# Substitutions in an antibody Fv against an Agarivorans protein

The target is a DUF4174 domain-containing protein from Agarivorans: MKQVIAAMLLSISGVAMSYPLDSDYWAHRSVLFFAPQQDHAVEQFLADEMRYRCQIQERDLVVVVMTPQQALGKTGPVASHGVSYLRDKYKVEDNKHIAVLIGKDGHEKHRWGATTNWQEVFEIIDAMPMRKQEMLNNTSVCSA

The starting Fv, numbered sequentially along each chain (H: heavy, L: light, target residues unprefixed), is: VH: DVQLQESGPSLVKPSQTLSLTCSVTGDSITSESWSWIRKFPGNRLEYMGYVDLSGGTYYNPSLKSRISITRDTSKNQYYLDLNSVTTEDTATYYCANGLGNYWGQGTLVTVSA VL: DIVLTQSPATLSVTPGNSVSLSCRASQSVDFLLHWYQQKSHESPRLLIKYIDKLESGIPSRFSGSGSGTDFTLSINSVETEDFGMYFCQQRMGISSTFGGGTKLEIK

This is the structural model for those sequences.
């Protein structure tokens, strides 16, 4: 129901920005990692994506690093005004490391700082109603 | 196994700062988030806030002007400071991990003149 | 803040009977709803996380259900050790709150 609001925002500005606000726009879950700059925490976060790539992919999870000027990651670049919009939407303070887990419905499910506990992230995702249905139809092919 | 233990004064005067320590054994405090929760007379629970794996803090908005949660990773301890207490802050204070499956035994703090 | 309203405030039951405890949220908490038990002079004990996921070591007579704003904890065939307080908790973002609790007592 609230996903319709995101479509209205797209029609207003004409800005070619993608939002993880609506499961109809994003057939995926998202972790948005907001950082003040590309620092060691960002490097560790991106290295974790490689380490946990199978588990991340099987959950339809997309990870994006957000600095004040741009977004980095597998979804390609997001213009800086898209980063500003997402910071405002999820109420992310400037100059801090904040990560936000967003479901396929575009709503925030969890947030944390610079260090990610991936086991906890996967547990939260696996408790999501849509994810439970996905798991009934699929066998995990990832090693523990 | 993970164990948590609260320590600190049991009696604090109004307008002072309530300071509590949670000692964690069986796990490093850098591997999880750690919370403070309190239980008022009358069995009402209030979530106070937490400190995450990186030391970032997140507070209940109703307490944000008065609360501080810190940690000392070398001692494997985290702390609660609650400023400007009143008798309404009388409660049993618990530390717990972020998932909520490990809790300390709780410590009763009475705020009284 | 999201207000969780638990009902009834007190529930008297004869051991062997089954009960349901209600938790209602002032706005959607999605699946981020957890249940705790607290017996006299003990710390809270996590029973159920994410609506219906039973925590390790909790008896199968406990179960959870619901969605969005309306949630239920069920206890099939209440045992004498089940008497005490029961709390729901929501954990949407950083704005976590608890319900006011239901006291389960012997009839």
């Amino acid at each position: 129901m609230k996903q319709v609001i995101a479509a209205m925002l797209l029609s207003i500005s004409g800005v070619a920005m993608s939002y993880p606000l609506d499961s109809d726009y994003w057939a995926h879950r998202s972790v948005l990692f907001f950082a003040p700059q590309q620092d060691h925490a960002v490097e560790q976060f991106l290295a974790d994506e490689m380490r946990y790539r199978c588990q991340i992919q099987e959950r339809d999870l997309v990870v994006v690093v957000m600095t004040p000027q741009q977004a980095l990651g597998k979804t390609g670049p997001v213009a800086s005004h898209g980063v500003s919009y997402l910071r405002d939407k999820y109420k992310v303070e400037d100059n801090k490391h904040i990560a936000v887990l967003i479901g396929k419905d575009g709503h925030e499910k969890h947030r944390w700082g610079a260090t990610t506990n991936w086991q906890e992230v996967f547990e939260i995702i696996d408790a999501m109603p849509m994810r439970k249905q996905e798991m009934l139809n699929n066998t995990s092919v990832c090693s523990a | 196994d993970v164990q948590l233990q609260e320590s600190g004064p049991s009696l604090v005067k109004p307008s002072q700062t309530l300071s509590l320590t949670c000692s964690v054994t069986g796990d490093s405090i850098t591997s999880e988030s750690w919370s403070w929760i309190r239980k008022f007379p009358g069995n009402r629970l209030e979530y106070m806030g937490y400190v995450d794996l990186s030391g970032g803090t997140y507070y209940n908005p109703s307490l944000k002007s008065r609360i501080s949660i810190t940690r000392d990773t070398s001692k494997n301890q985290y702390y609660l400071d609650l400023n400007s207490v009143t008798t309404e802050d009388t409660a049993t204070y618990y530390c717990a991990n972020g998932l909520g499956n490990y809790w300390g035994q709780g410590t009763l703090v009475t705020v009284s003149a | 803040d999201i207000v969780l309203t638990q009902s009834p405030a007190t529930l008297s039951v004869t051991p062997g009977n089954s009960v349901s405890l209600s938790c209602r949220a002032s706005q959607s908490v999605d699946f981020l709803l957890h249940w705790y038990q607290q017996k006299s002079h003990e710390s809270p004990r996590l029973l159920i996380k994410y609506i219906d996921k039973l925590e390790s070591g909790i008896p199968s007579r406990f179960s959870g259900s619901g969605s969005g704003t309306d949630f239920t904890l069920s206890i099939n065939s209440v045992e004498t050790e089940d008497f005490g307080m029961y709390f729901c908790q929501q954990r949407m973002g950083i704005s976590s709150t608890f319900g006011g609790g239901t006291k389960l007592e012997i009839k």

Every structure and binding outcome here is computed rather than measured.

## H:leucine 99 to proline, L:leucine 32 to lysine

H:Leu99 grazes the target's Glu120 and Glu123, and L:Leu32 grazes Lys109. What happens to binding when both change?

It likely goes down, so the start remains the working design. No reliable pose emerges. Proline may distort CDR-H3, or lysine may repel Lys109.

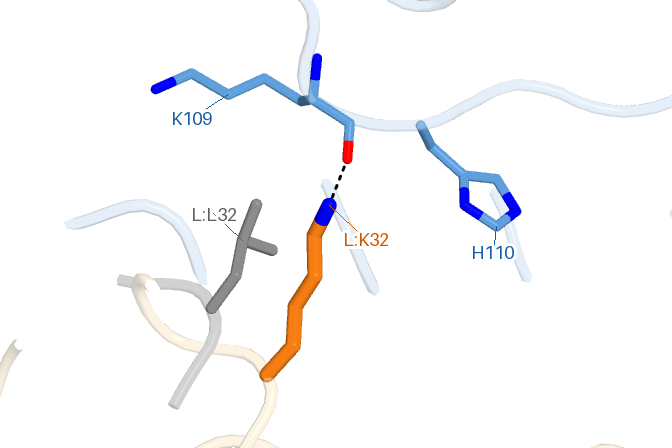
L:leucine 32 to lysine, with the old side chain gray, the new one orange, and target Lys109 and His110 blue. In every panel, a dashed line is a polar contact in that particular model; a bond that most other predictions lack is treated as absent in the text.

## L:aspartate 52 to threonine, L:arginine 91 to tyrosine

L:Asp52 forms a salt bridge with Lys132, while L:Arg91 just reaches Lys109. If both substitutions were made, would binding suffer?

Yes, predicted binding suffers, and the pose is uncertain. Removing the charge facing Lys132 is a plausible cause, though tyrosine may contribute.

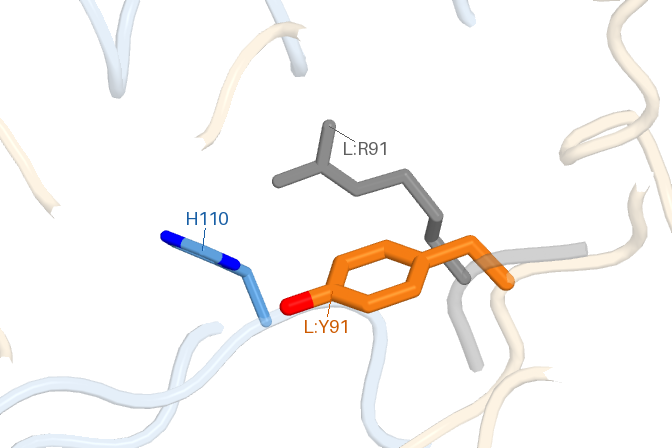
L:arginine 91 to tyrosine, with target His110.

## H:leucine 53 to methionine

H:Leu53, in CDR-H2, rests against the target loop residues Thr115 and Asn117. How would methionine change the interaction?

It is predicted to strengthen it, and this variant becomes the working design. Methionine keeps both contacts, and L:Tyr50 gains one with Glu123. The flexible side chain may fit the loop more comfortably.

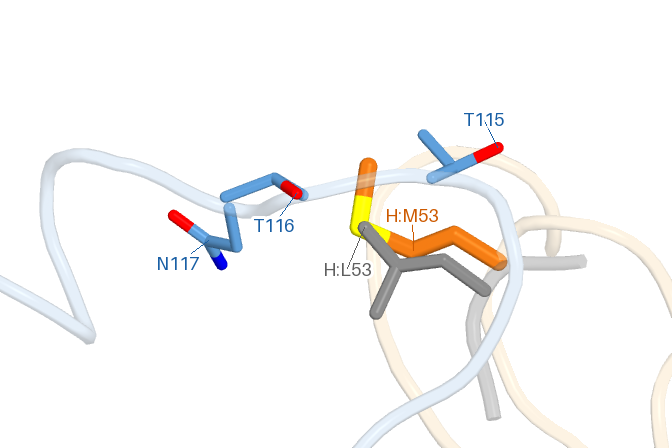
H:leucine 53 to methionine, with target Thr115, Thr116 and Asn117.

## H:tyrosine 58 to methionine, L:aspartate 30 to tyrosine

H:Tyr58 skims Trp112 and Gly113. L:Asp30 pairs with Lys109 but sits near the like-charged Asp105. Does this variant weaken or strengthen the association?

It weakens it greatly in the prediction, leaving no dependable pose. Losing the Lys109 salt bridge may outweigh any relief from repulsion, but neither substitution is tested alone.

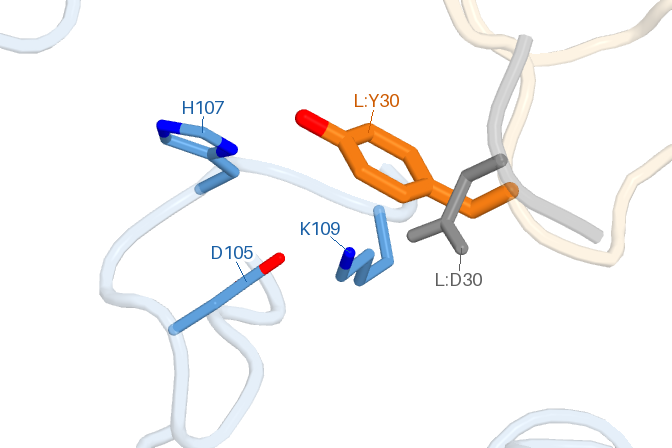
L:aspartate 30 to tyrosine, overlaid on the earlier pose, with target Asp105, His107 and Lys109.

## L:phenylalanine 31 to methionine, L:lysine 53 to asparagine

L:Phe31 lies against Ile124, Ala127, Met128 and Pro129, and L:Lys53 forms a salt bridge with Glu123. Would this variant bind less well than the working design?

Yes, it is expected to bind far less well, and it cannot be placed reliably. It gives up both a ring suited to that hydrophobic patch and a charge pair, and either loss could matter.

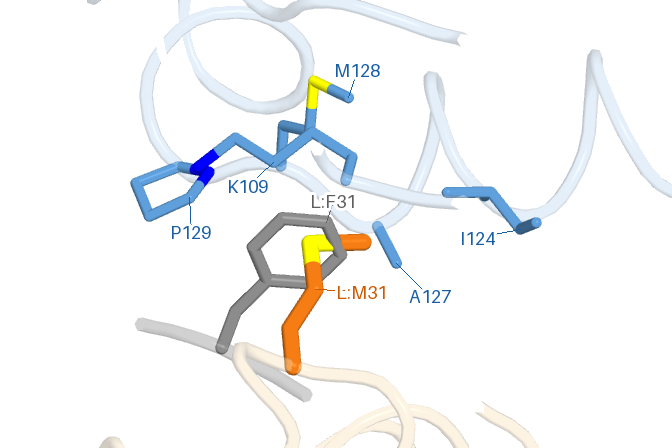
L:phenylalanine 31 to methionine, with target Lys109, Ile124, Ala127, Met128 and Pro129.

## H:glycine 98 to arginine, L:methionine 92 to leucine

H:Gly98, in CDR-H3, has no consistent target contact, and L:Met92, in CDR-L3, brushes Glu108. What happens to binding in this variant?

It likely goes up, and both substitutions are carried forward. H:Arg98 lightly touches His110 and Arg111, while L:Leu92 still brushes Glu108. Arginine's reach toward the target strand may help, but such faint contacts cannot settle the credit.

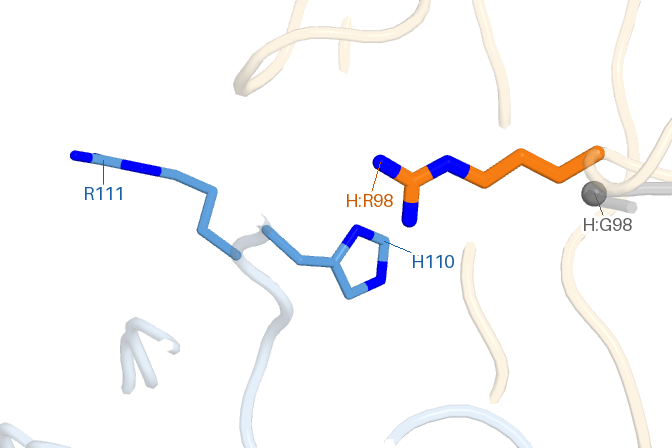
H:glycine 98 to arginine, with target His110 and Arg111.

## H:tyrosine 58 to proline, L:isoleucine 94 to glutamine

H:Tyr58 grazes Trp112 and Gly113, and L:Ile94 leans on Arg111. If both were replaced, would binding suffer?

Yes, modelled binding suffers. H:Pro58 makes no lasting contact, and L:Gln94 only skims Arg111. Looser packing along this stretch of the target is a likely reason, though it could stem from either position.

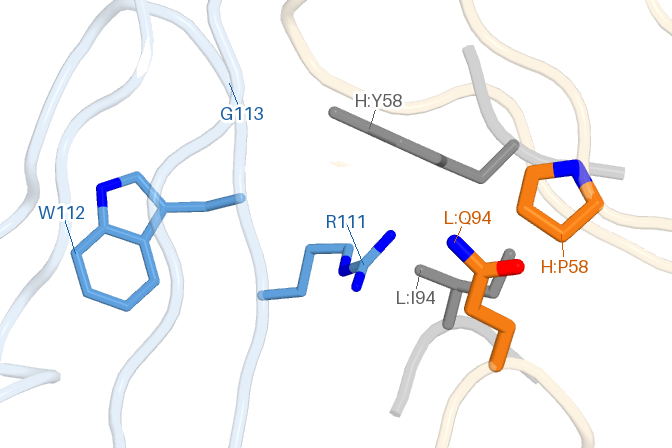
L:isoleucine 94 to glutamine and H:tyrosine 58 to proline, with target Arg111, Trp112 and Gly113.

## H:glycine 56 to arginine

H:Gly56, in CDR-H2, has no regular partner on the target. How would arginine change the interaction?

It is predicted to weaken it. Yet H:Arg56 forms a salt bridge with Glu93 and meets the target's Ile98, while H:Arg98 pairs with Glu120. Repulsion from nearby Lys96, or the loss of glycine's backbone freedom, may outweigh these gains.

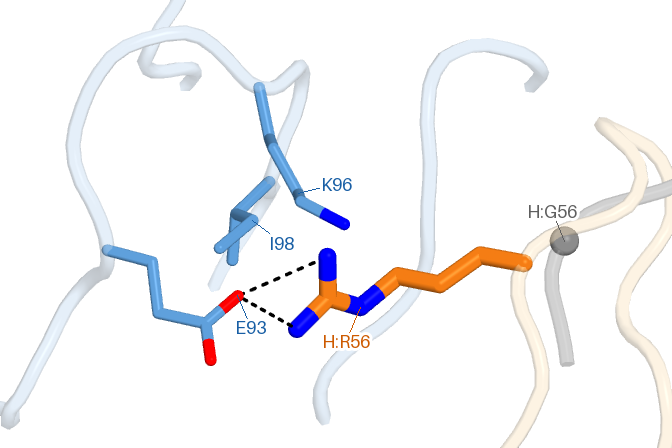
H:glycine 56 to arginine, with target Glu93, Lys96 and Ile98.

## L:aspartate 52 to glycine

L:Asp52, in CDR-L2, pairs with Lys132 on a target helix. Does glycine weaken or strengthen the association?

It weakens the computed association. L:Gly52 loses touch with the target, and although L:Gly93 gains a backbone hydrogen bond with Lys109, that apparently cannot replace the salt bridge.

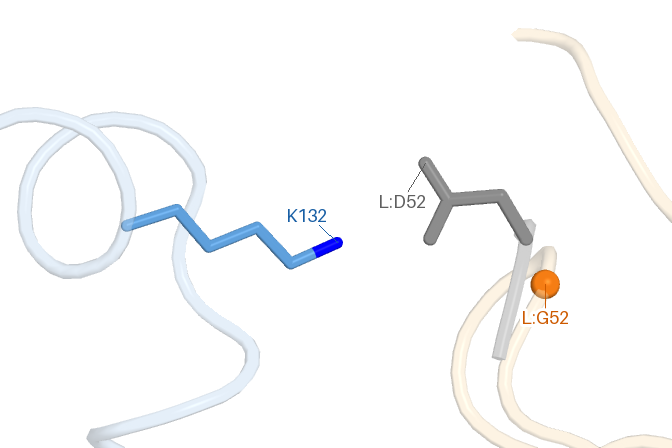
L:aspartate 52 to glycine, with target Lys132.

## L:lysine 49 to threonine

The framework residue L:Lys49 forms a salt bridge with Glu123. Would the threonine variant bind less well than the working design?

Yes, less well, by prediction. Threonine finds no stable contact, and L:Tyr50 and L:Lys53 also lose their hold on Glu123. This suggests that L:Lys49 helps seat its neighbours against the helix.

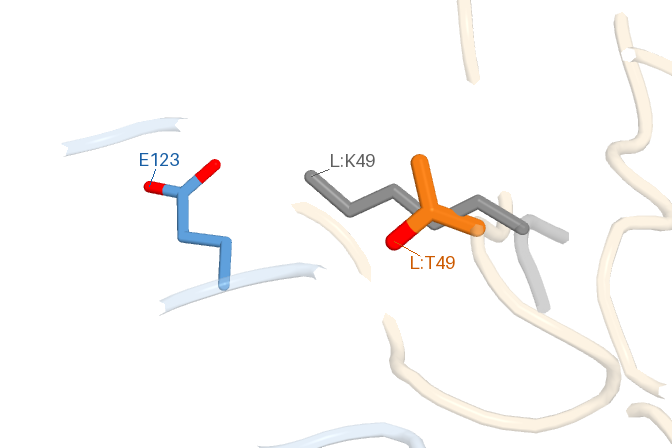
L:lysine 49 to threonine, with target Glu123.

## L:lysine 53 to arginine

L:Lys53, in CDR-L2, also pairs with Glu123. What happens to binding with arginine here?

It likely stays put, and the working design keeps lysine. Arginine trades the salt bridge for a hydrogen bond to the Asp126 backbone and packing against Asp126 and Ala127, apparently an even exchange.

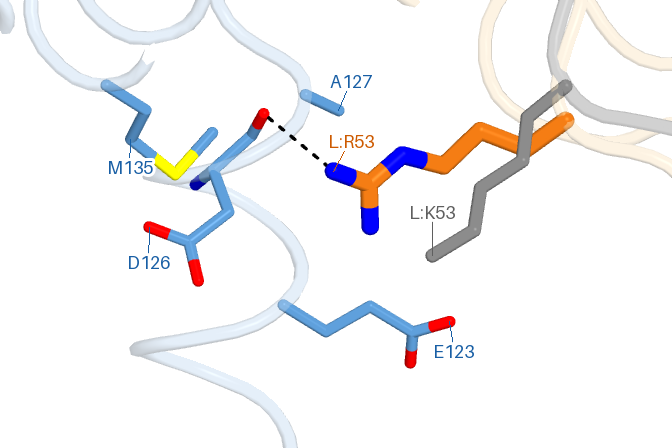
L:lysine 53 to arginine, with target Glu123, Asp126, Ala127 and Met135.

## H:serine 54 to leucine

H:Ser54 sits lightly against Gly113, Ala114 and Thr115. If it became leucine, would binding suffer?

Yes, predicted binding suffers badly, and no trustworthy pose remains. A small polar residue probably fits beside this loop where a bulky hydrophobic one cannot.

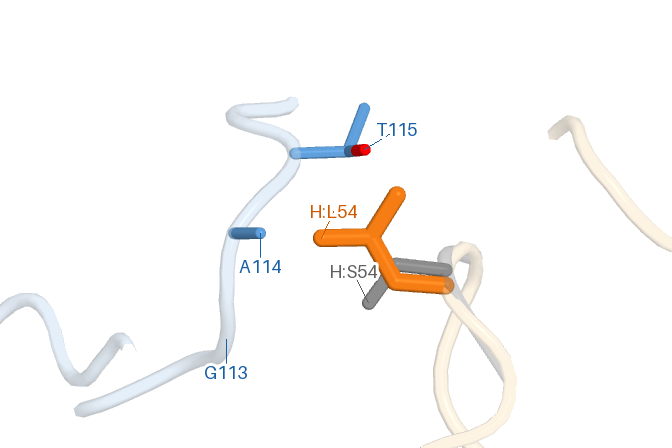
H:serine 54 to leucine, overlaid on the earlier pose, with target Gly113, Ala114 and Thr115.

## L:isoleucine 94 to aspartate

L:Ile94, in CDR-L3, rests on Arg111. How would aspartate change the interaction?

It is expected to strengthen it, and aspartate joins the working design. It stays against Arg111, and L:Gly93 gains a backbone hydrogen bond with Lys109. A negative charge plausibly suits this basic strand, although no salt bridge appears. The earlier glutamine lacks that charge, but its accompanying proline clouds the comparison.

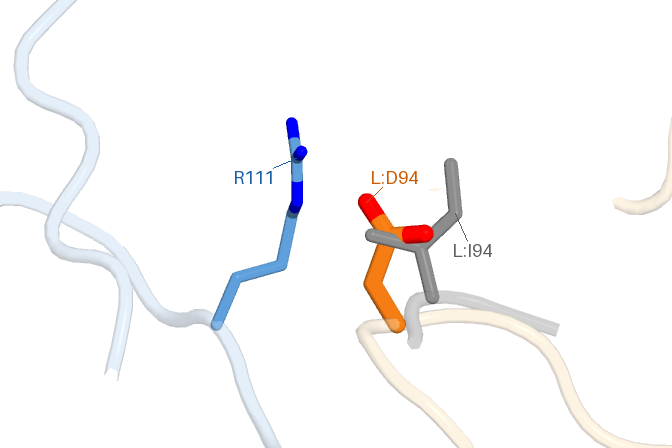
L:isoleucine 94 to aspartate, with target Arg111.

## L:aspartate 52 to alanine

L:Asp52 still pairs with Lys132. Does alanine weaken or strengthen the association?

It weakens the modelled association, and alanine holds no target contact. Since glycine and the threonine-containing variant also fall short, the missing charge is a likelier explanation than backbone flexibility.

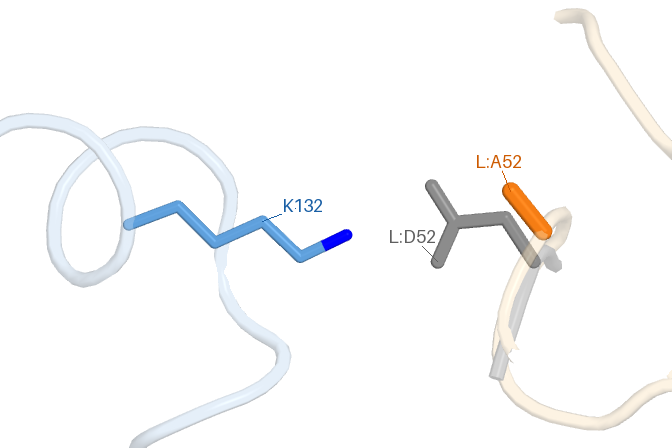
L:aspartate 52 to alanine, with target Lys132.

## L:leucine 32 to arginine

L:Leu32, in CDR-L1, now lies against Lys109. Would the arginine variant bind less well than the working design?

Yes, it is predicted to bind far less well, with no convincing pose. A long, positive side chain probably crowds or repels Lys109, consistent with the earlier variant carrying lysine here.

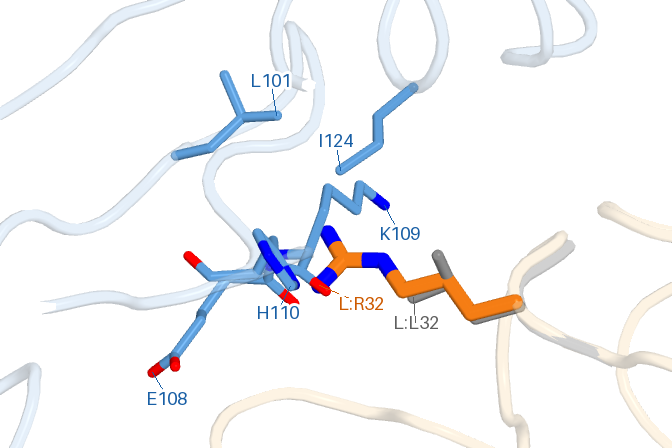
L:leucine 32 to arginine, overlaid on the earlier pose, with target Leu101, Glu108, Lys109, His110 and Ile124.

## What the target wants from a binder

The best design overall carries H:Met53, H:Arg98, L:Leu92 and L:Asp94: VH: DVQLQESGPSLVKPSQTLSLTCSVTGDSITSESWSWIRKFPGNRLEYMGYVDMSGGTYYNPSLKSRISITRDTSKNQYYLDLNSVTTEDTATYYCANRLGNYWGQGTLVTVSA VL: DIVLTQSPATLSVTPGNSVSLSCRASQSVDFLLHWYQQKSHESPRLLIKYIDKLESGIPSRFSGSGSGTDFTLSINSVETEDFGMYFCQQRLGDSSTFGGGTKLEIK

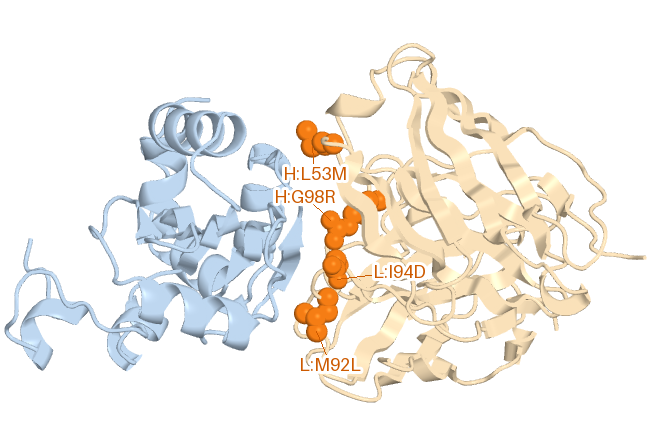
The final complex, with the target pale blue, the binder pale orange, and side chains that differ from the start as orange spheres.

Its predicted binding is far better than the start's, and its interface is modelled with moderate confidence.

The predictions favor matched charges: L:Asp52 for Lys132, L:Lys49 for Glu123, probably L:Asp30 for Lys109, and L:Asp94 beside Arg111. Lysine and arginine serve about equally at L:53. The aromatic L:Phe31 and L:Tyr50 cover the patch around Ile124 and Ala127, while L:Leu32 and L:Leu92 lie against Lys109.

On the heavy chain, they favor flexible H:Met53 against the target loop and small, polar H:Ser54, which now hydrogen bonds to Thr115. H:Arg98, tested only alongside L:Leu92, hydrogen bonds to the Arg111 backbone.

They disfavor positive residues at L:32 or H:56, hydrophobic bulk at H:54, and removing the charge from L:49 or L:52.